Interviewer: The target is a tyrosine-protein phosphatase from Kribbella. What does the binding site look like?

Designer: It spans helices and loops, mixing charged side chains with aromatic rings and prolines. Everything here, structures and outcomes alike, is computed rather than measured in an assay.

Interviewer: The target sequence is MTPVLNWPNCTNARDLGGLPLTDGGRIRAGALVRSDNLDQLTDAGIAAVRAAGVSRIVDLRSGWECEKFPSPFTHDDRWLNVPLTDPADPDVSTSELFEQYRILIDDYPDRFASAITAIAEAPPGCVVLTCHAGKDRTGLVTALALALTGVPPAAIATDYAITNLTESRPGFDLPTAETMLRVLAHLDAAYGGPIPYVVQAGAATTHLASLTTRLSQVVRQG

The starting design, a 63-residue minibinder with three helices, is LRVSDRATSDEIKEIAYRFASDPEYFRIERLLYLAKQSGGAEAEAYRAEAREVLRRVIERNAQ

Computed backbone of the complex, before any changes:
Amino acid sequence: MTPVLNWPNCTNARDLGGLPLTDGGRIRAGALVRSDNLDQLTDAGIAAVRAAGVSRIVDLRSGWECEKFPSPFTHDDRWLNVPLTDPADPDVSTSELFEQYRILIDDYPDRFASAITAIAEAPPGCVVLTCHAGKDRTGLVTALALALTGVPPAAIATDYAITNLTESRPGFDLPTAETMLRVLAHLDAAYGGPIPYVVQAGAATTHLASLTTRLSQVVRQG
Amino acid sequence: LRVSDRATSDEIKEIAYRFASDPEYFRIERLLYLAKQSGGAEAEAYRAEAREVLRRVIERNAQ
């Protein structure tokens, strides 16, 4: 389980370091952080993010969200808006959560490929993935990045479900491990896995190699 | 927390953003997008629907 970071006014921020890889390695600490929105950070919080060695912030919010509620990093060269959702998208709010995710994956693969590419192309340092709640859009891109790097499905699903520990309001679509396992199973069944999915969606194979190198910590013998 | 019958798109967005974990947040965003693409009575109909959806969202999340 990855610990929650203490960024003031972020409630769902965590470093993904230490997650297991199927080959026996681990996700590199300080490589990938997922977070809820950063637009409530104090000046001290902004300084802390900068001091943490962040080289890119991938903001998955719609352009409309970013326009109305600009990130404090809007004018920072590290910040990049890579929307996973668009207000022109059809309304799927009456579908259960897995189906909402399946529709995003199946109908907008280019958005996922763009998000993965933004992580892979980042300058050396920590990449932050963010949306508003840090649940759905951030959760999906995080899961895809971890799957591409070789984190087993159970560990990905457990990480996705950590938001349940910080959010329990009635009516909230809970981010259960089962939902994410269904997402990962869908990638396997419909596309043959996360690699063919993102390659078909437009990601370069060189970027997949860069992603793996960025996120993997090689476990050395002796 | 209360949504005026005359709340503007900006006021609706401001309130709705507090509930962006609710799936109907995206429905509200879409309704306001449609209002911007429209005019007159049609735009007001979309805003009115967005206010109604937002009231439901507020009610189920105010617990």

Is it a worse binder after p.Glu29Asp?

Designer: Yes, it is predicted to bind far worse. Glu29, in the binder's second helix, hydrogen-bonds to target Ser62 and lies against Pro87. Aspartate keeps the charge but may be too short to reach. The variant has no reliable placement on the target, so that is an inference.

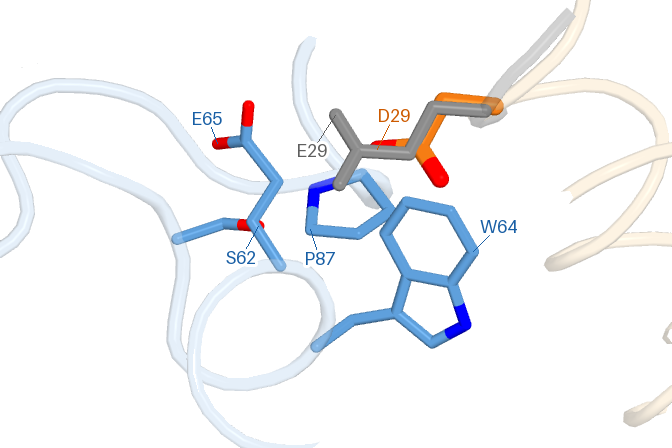
Binder p.Glu29Asp near target Ser62, Glu65 and Pro87, with the old side chain gray, the new one orange and target residues blue. Dashes in these pictures mark polar contacts in a single prediction; only those that persist from model to model count as bonds in the text.

Interviewer: Does p.Glu29Asp/p.Arg30Gly/p.Tyr33Lys/p.Arg60Tyr reduce affinity?

Designer: Yes, predicted affinity falls sharply, with no convincing bound arrangement. In the starting binder, Arg30 hydrogen-bonds to the target backbone at Ala88 and Asp89, Tyr33 rests on target Trp64, Pro87 and Ala88, and Arg60 is peripheral. Glycine cannot replace those bonds, but p.Glu29Asp is already damaging alone.

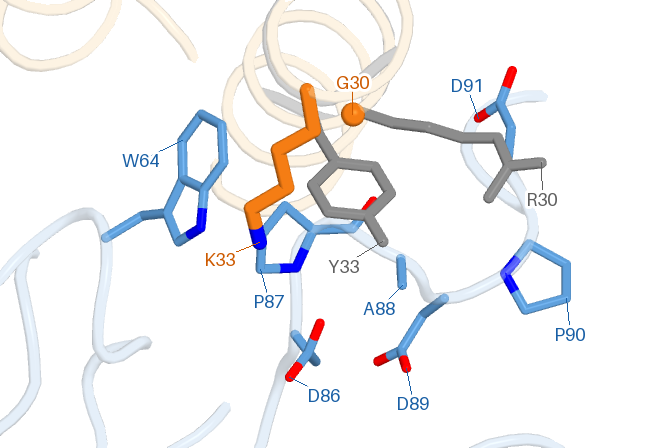
Binder p.Arg30Gly/p.Tyr33Lys overlaid on the earlier pose, beside target Trp64 and the Asp86 to Asp91 loop.

Interviewer: Should the p.Glu14Asp variant bind worse?

Designer: No, it should bind better, and it becomes the best design so far. Glu14, in the binder's first helix, only grazes target Lys68 and Phe69. Aspartate forms a salt bridge with that lysine, so the shorter chain apparently positions the charge better.

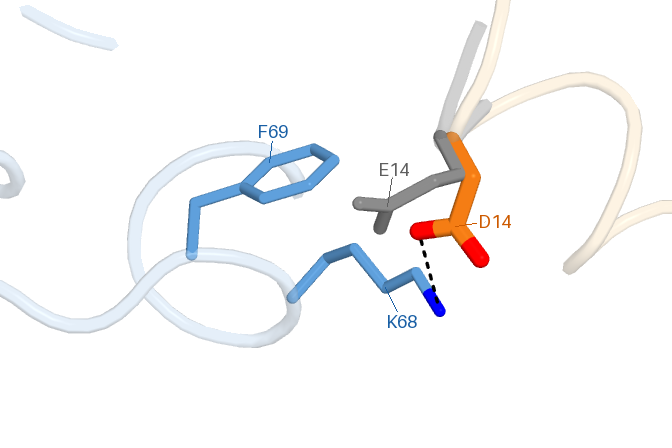
Binder p.Glu14Asp beside target Lys68 and Phe69.

Interviewer: Is binding weaker after p.Tyr17Asp?

Designer: Yes, far weaker in the prediction, with no dependable pose. Tyr17, in the binder's first helix, hydrogen-bonds to target Asp39 and Arg61 and nestles against Phe69 and His132. Aspartate probably loses that packing while bringing negative charge toward target Asp39.

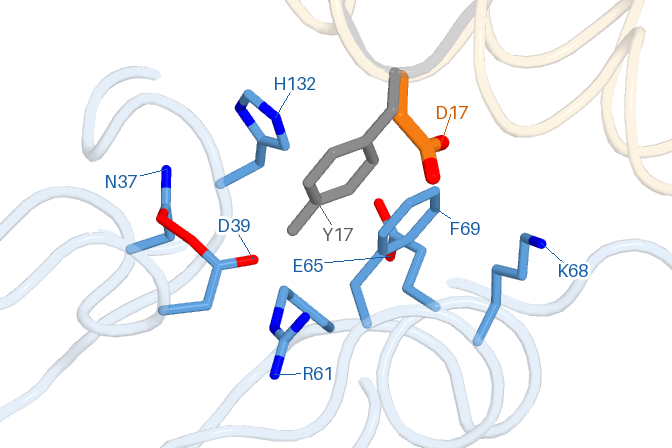
Binder p.Tyr17Asp overlaid on the earlier pose, near target Asp39, Arg61, Phe69 and His132.

Interviewer: Does p.Tyr25Met lower affinity?

Designer: Yes, computed affinity drops steeply, and the placement becomes uncertain. Tyr25, in the binder's second helix, both touches and hydrogen-bonds to target Glu65. Methionine has no ring and no side-chain donor, and either loss could matter.

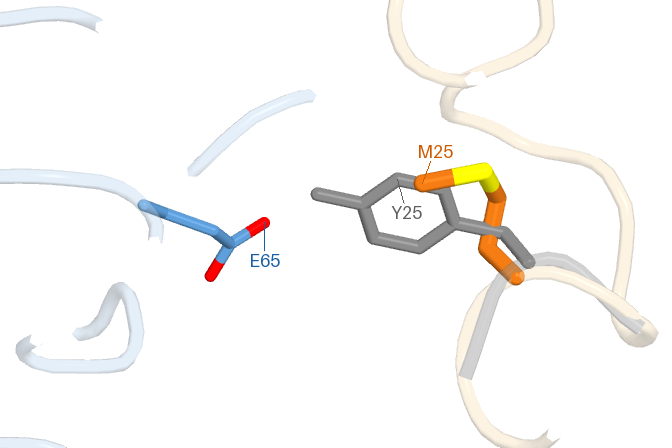
Binder p.Tyr25Met overlaid on the earlier pose, beside target Glu65.

Interviewer: Would you expect p.Tyr33Phe to bind worse than the best design so far?

Designer: Yes, it is expected to bind far worse, without a trustworthy pose. Only the hydroxyl goes, and binder Tyr33 meets target Trp64, Pro87 and Ala88 through packing, so the contacts don't explain this.

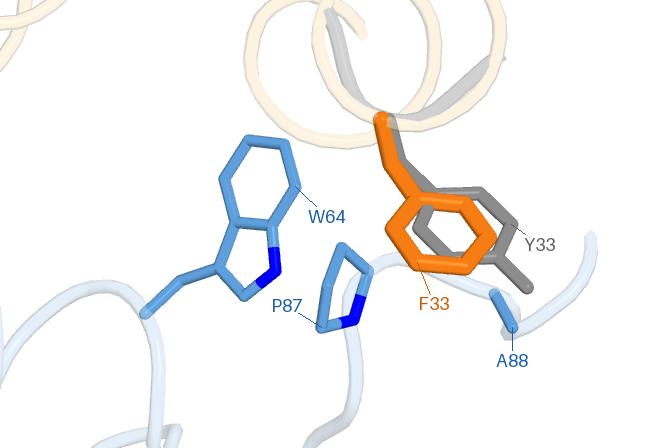
Binder p.Tyr33Phe overlaid on the earlier pose, near target Trp64, Pro87 and Ala88.

Interviewer: Is the binder worse after p.Pro23Met/p.Glu24Leu/p.Arg27Ser/p.Arg30Asn?

Designer: Yes, modelled binding is worse. Along the binder's second helix, position 23 shifts from target Asp173 to Gln100 and Asp136, while 24 stays marginal. Ser27 trades a salt bridge to target Asp91 for hydrogen bonds. Asn30 still bonds to the target loop's backbone but loses arginine's packing. Binder Tyr17 and Tyr25 each lose a hydrogen bond too, so no single cause stands out.

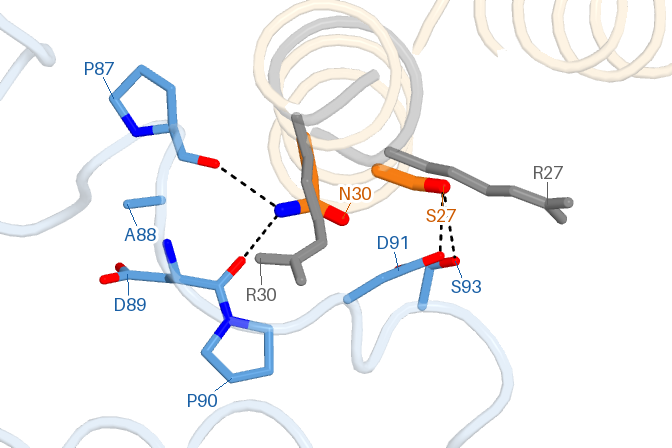
Binder p.Arg27Ser/p.Arg30Asn beside target Pro87, Asp89, Asp91 and Ser93.

Interviewer: Does p.Glu24Leu alone reduce affinity?

Designer: No, predicted affinity rises, and we carry it forward. Either side chain merely brushes target Ser93, while binder Asp22 and Arg60 gain contact with target Phe172. Leucine may favor the helix or ease repulsion from this acidic surface, but its own contacts offer no explanation.

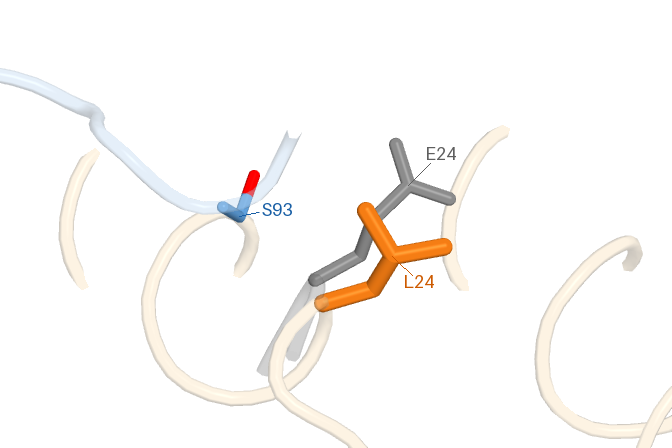
Binder p.Glu24Leu near target Ser93.

Interviewer: Should p.Asp14Glu bind worse than that design?

Designer: Yes, it should bind far worse. The salt bridge to target Lys68 disappears, leaving a faint touch on Phe69. This version of the binder seems to depend on that charge pair.

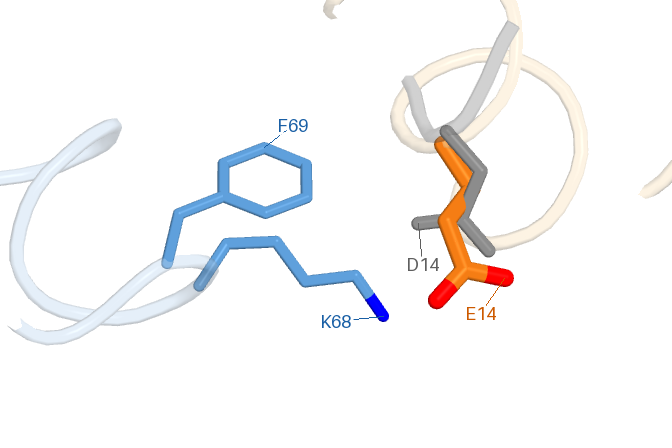
Binder p.Asp14Glu beside target Lys68 and Phe69.

Interviewer: Is binding poorer after p.Lys13Phe/p.Asp14Glu/p.Leu32Ala/p.Lys36Glu?

Designer: No, it is predicted to improve, making this the best design so far. In the binder, Phe13 keeps lysine's contacts with target Trp64 and Lys68 and adds Phe69, which Glu14 also leans on. Ala32 and Glu36 stay against target Trp64, and Glu36 takes over the salt bridge to Lys68. Replacing two lysines near a target lysine plausibly helps, and the new bridge may offset losing binder Asp14, but the credit belongs to the group.

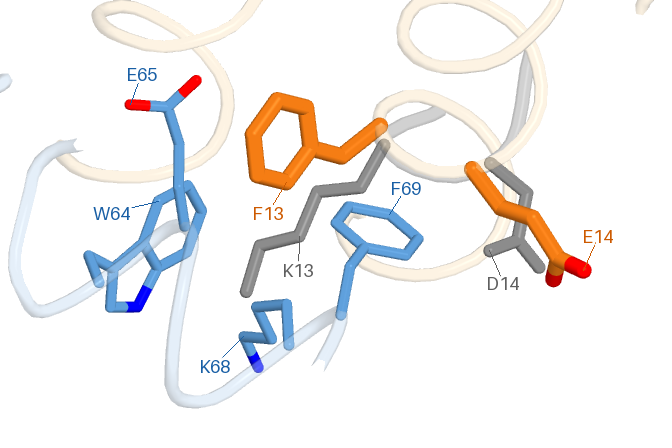
Binder p.Lys13Phe/p.Asp14Glu near target Trp64, Lys68 and Phe69.

Interviewer: Does p.Tyr17His/p.Tyr25Ser/p.Arg27Tyr/p.Arg30Met cost affinity?

Designer: Yes, a great deal by prediction, and no credible pose emerges. Binder Arg27 is marginal by now, but the other three hydrogen-bond to the target: Tyr17 to Asp39 and Arg61, Tyr25 to Glu65, and Arg30 to the loop backbone. Shorter or nonpolar side chains probably cannot maintain them all.

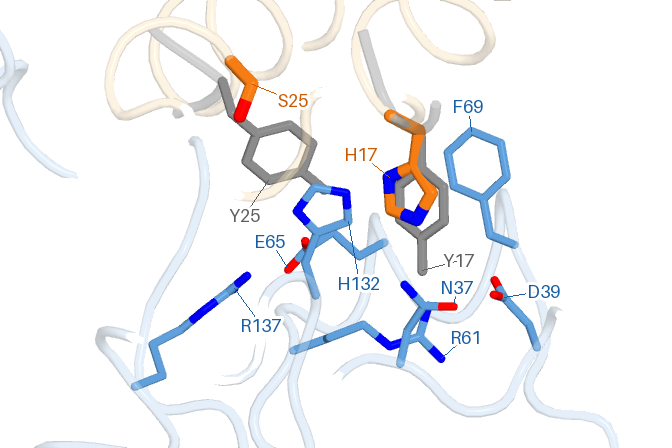
Binder p.Tyr17His/p.Tyr25Ser overlaid on the earlier pose, near target Asp39, Arg61, Glu65 and His132.

Interviewer: On the current design, should p.Tyr33Phe bind worse?

Designer: No, it should bind about the same, so we keep tyrosine. Phenylalanine preserves the packing on target Trp64, Pro87 and Ala88. Given the earlier result, tolerance for losing the hydroxyl seems to depend on the rest of the binder.

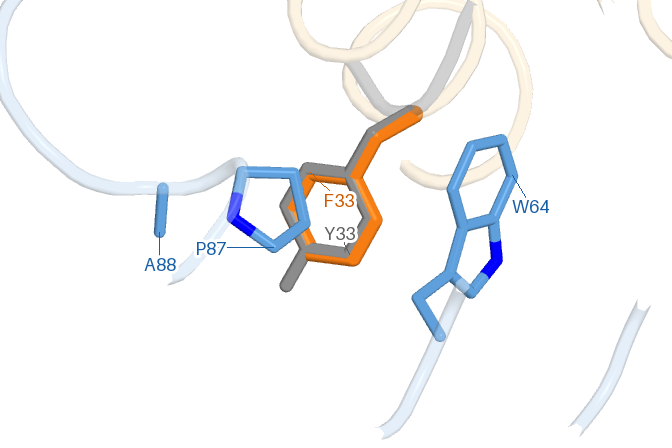
Binder p.Tyr33Phe beside target Trp64, Pro87 and Ala88.

Interviewer: Is it a worse binder after p.Tyr33Trp?

Designer: No, modelled binding is similar, and tyrosine stays. The larger ring meets the same three target residues, suggesting room for bulk but no reward.

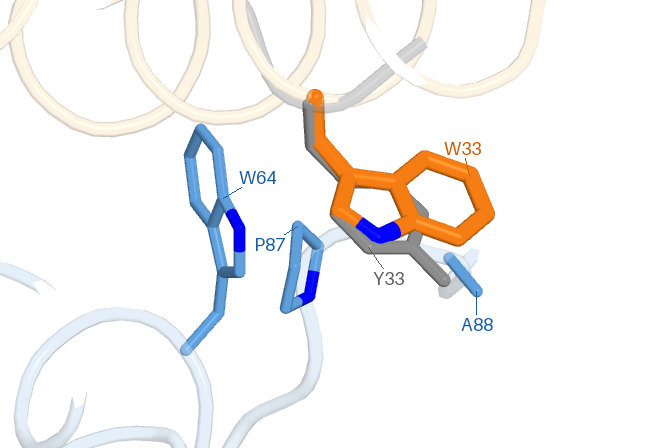
Binder p.Tyr33Trp beside target Trp64, Pro87 and Ala88.

Interviewer: Does p.Tyr17Gln reduce affinity?

Designer: No, predicted affinity holds steady, though we don't adopt it. Glutamine gives up the bonds to target Asp39 and Arg61, but still touches Phe69 and adds a hydrogen bond to His132. A neutral polar chain can apparently stand in for the ring.

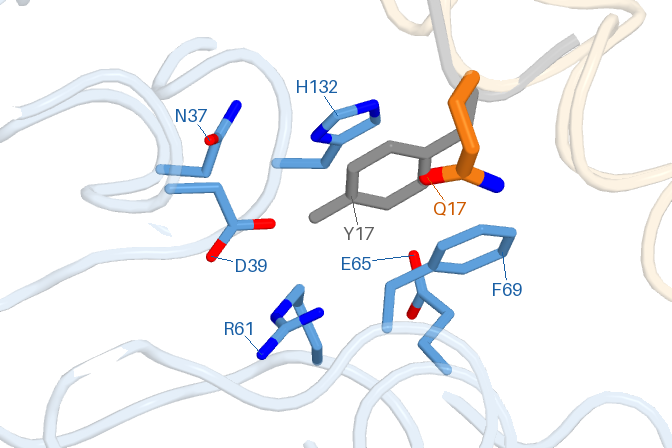
Binder p.Tyr17Gln near target Asp39, Arg61, Phe69 and His132.

Interviewer: Should p.Tyr17Lys bind worse than the best design so far?

Designer: Yes, it should bind worse. Lysine forms a salt bridge with target Asp39 and keeps the packing on Phe69 and His132, but loses the bond to Arg61. With acidic and basic target residues both nearby, either charge may be awkward here.

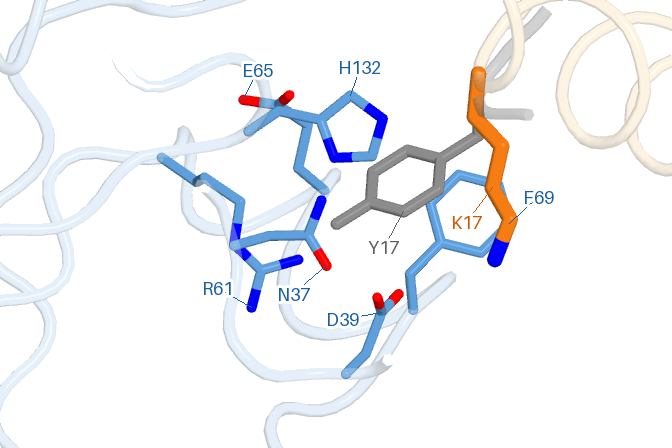
Binder p.Tyr17Lys near target Asp39, Arg61, Phe69 and His132.

Interviewer: Is binding weaker after p.Glu29Gln?

Designer: No, it is predicted to be about the same, so glutamate stays. Glutamine retains the bond to target Ser62 and the packing on Trp64, Glu65 and Pro87. Removing the like charge beside target Glu65 brings no net gain. Together with the aspartate result, this suggests that reach matters more than charge.

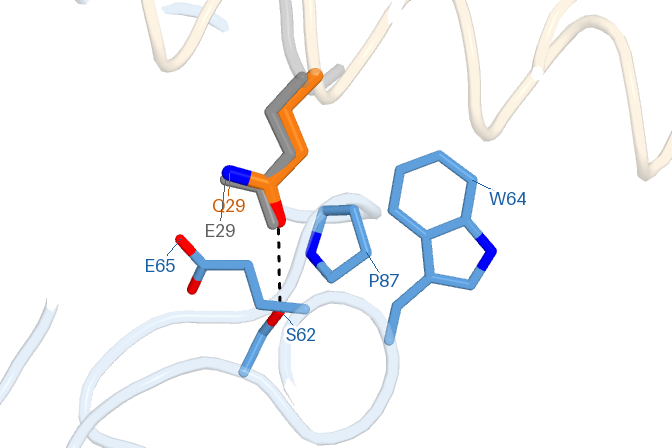
Binder p.Glu29Gln beside target Ser62, Trp64, Glu65 and Pro87.

Interviewer: Does p.Tyr25Trp/p.Phe26Tyr/p.Arg30Phe/p.Tyr33Ile lower affinity?

Designer: Yes, computed affinity plunges, leaving no reliable complex. Tryptophan and tyrosine add bulk where the binder meets target Glu65 and Arg137. Phenylalanine cannot make arginine's bonds to the target loop, and isoleucine removes a ring from beside target Trp64. Any of these could contribute.

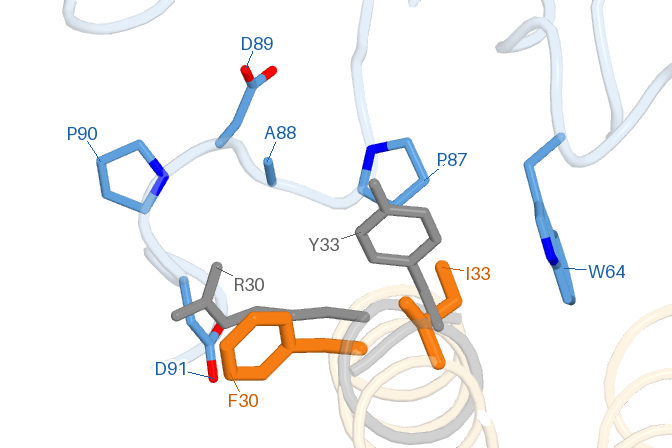
Binder p.Arg30Phe/p.Tyr33Ile near target Trp64 and the Pro87 to Asp91 loop.

Interviewer: Should p.Arg18Pro/p.Phe19Met/p.Tyr25His/p.Arg60Lys bind worse?

Designer: Yes, weaker binding is expected. Binder His25 keeps tyrosine's bond to target Glu65, Pro18 and Met19 only skim target Arg169, and position 60 moves from target Gly171 to Pro170. Proline may strain the first helix, and binder Asp22 loses its salt bridge to target Lys135, but neither is isolated as the cause.

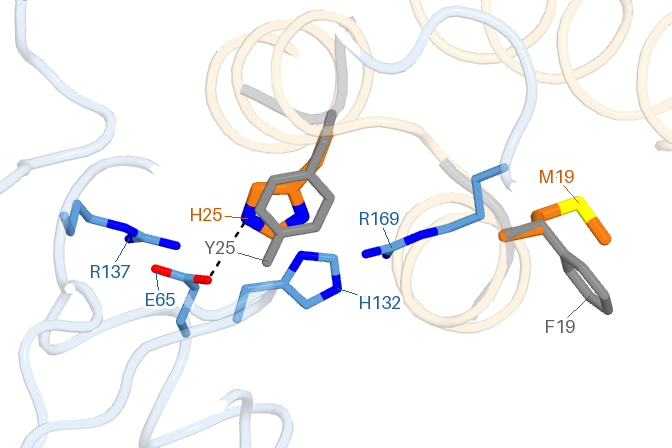
Binder p.Phe19Met/p.Tyr25His near target Glu65, His132, Arg137 and Arg169.

Interviewer: Which design is best overall?

Designer: The one carrying p.Lys13Phe/p.Glu24Leu/p.Leu32Ala/p.Lys36Glu, with position 14 back at glutamate. It is predicted to bind far better than the start, with a confidently modelled interface. Its sequence is LRVSDRATSDEIFEIAYRFASDPLYFRIERLAYLAEQSGGAEAEAYRAEAREVLRRVIERNAQ

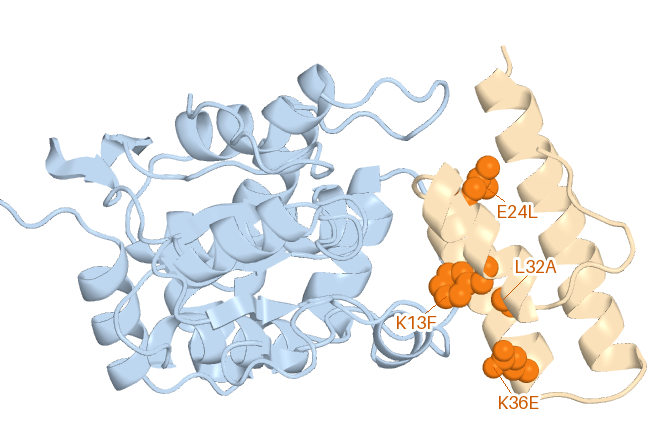
The final complex, with the target pale blue, the binder pale orange and side chains that differ from the start as orange spheres.

Interviewer: What does this target want from a binder?

Designer: The predictions favor an acidic partner for target Lys68, supplied by binder Asp14 or, in the final design, Asp10 and Glu36. They also favor packing around target Trp64 and Phe69, through binder Phe13 and a ring at 33, where tyrosine is safest.

On the binder, they prefer neutral tyrosine or glutamine at 17, leucine at 24, a hydrogen-bonding ring at 25, and the reach of glutamate or glutamine at 29. Arg30 looks worth keeping for the target's loop backbone, although it never changes alone. They disfavor charge at 17, methionine at 25, aspartate at 29, and replacing several hydrogen-bonding residues at once.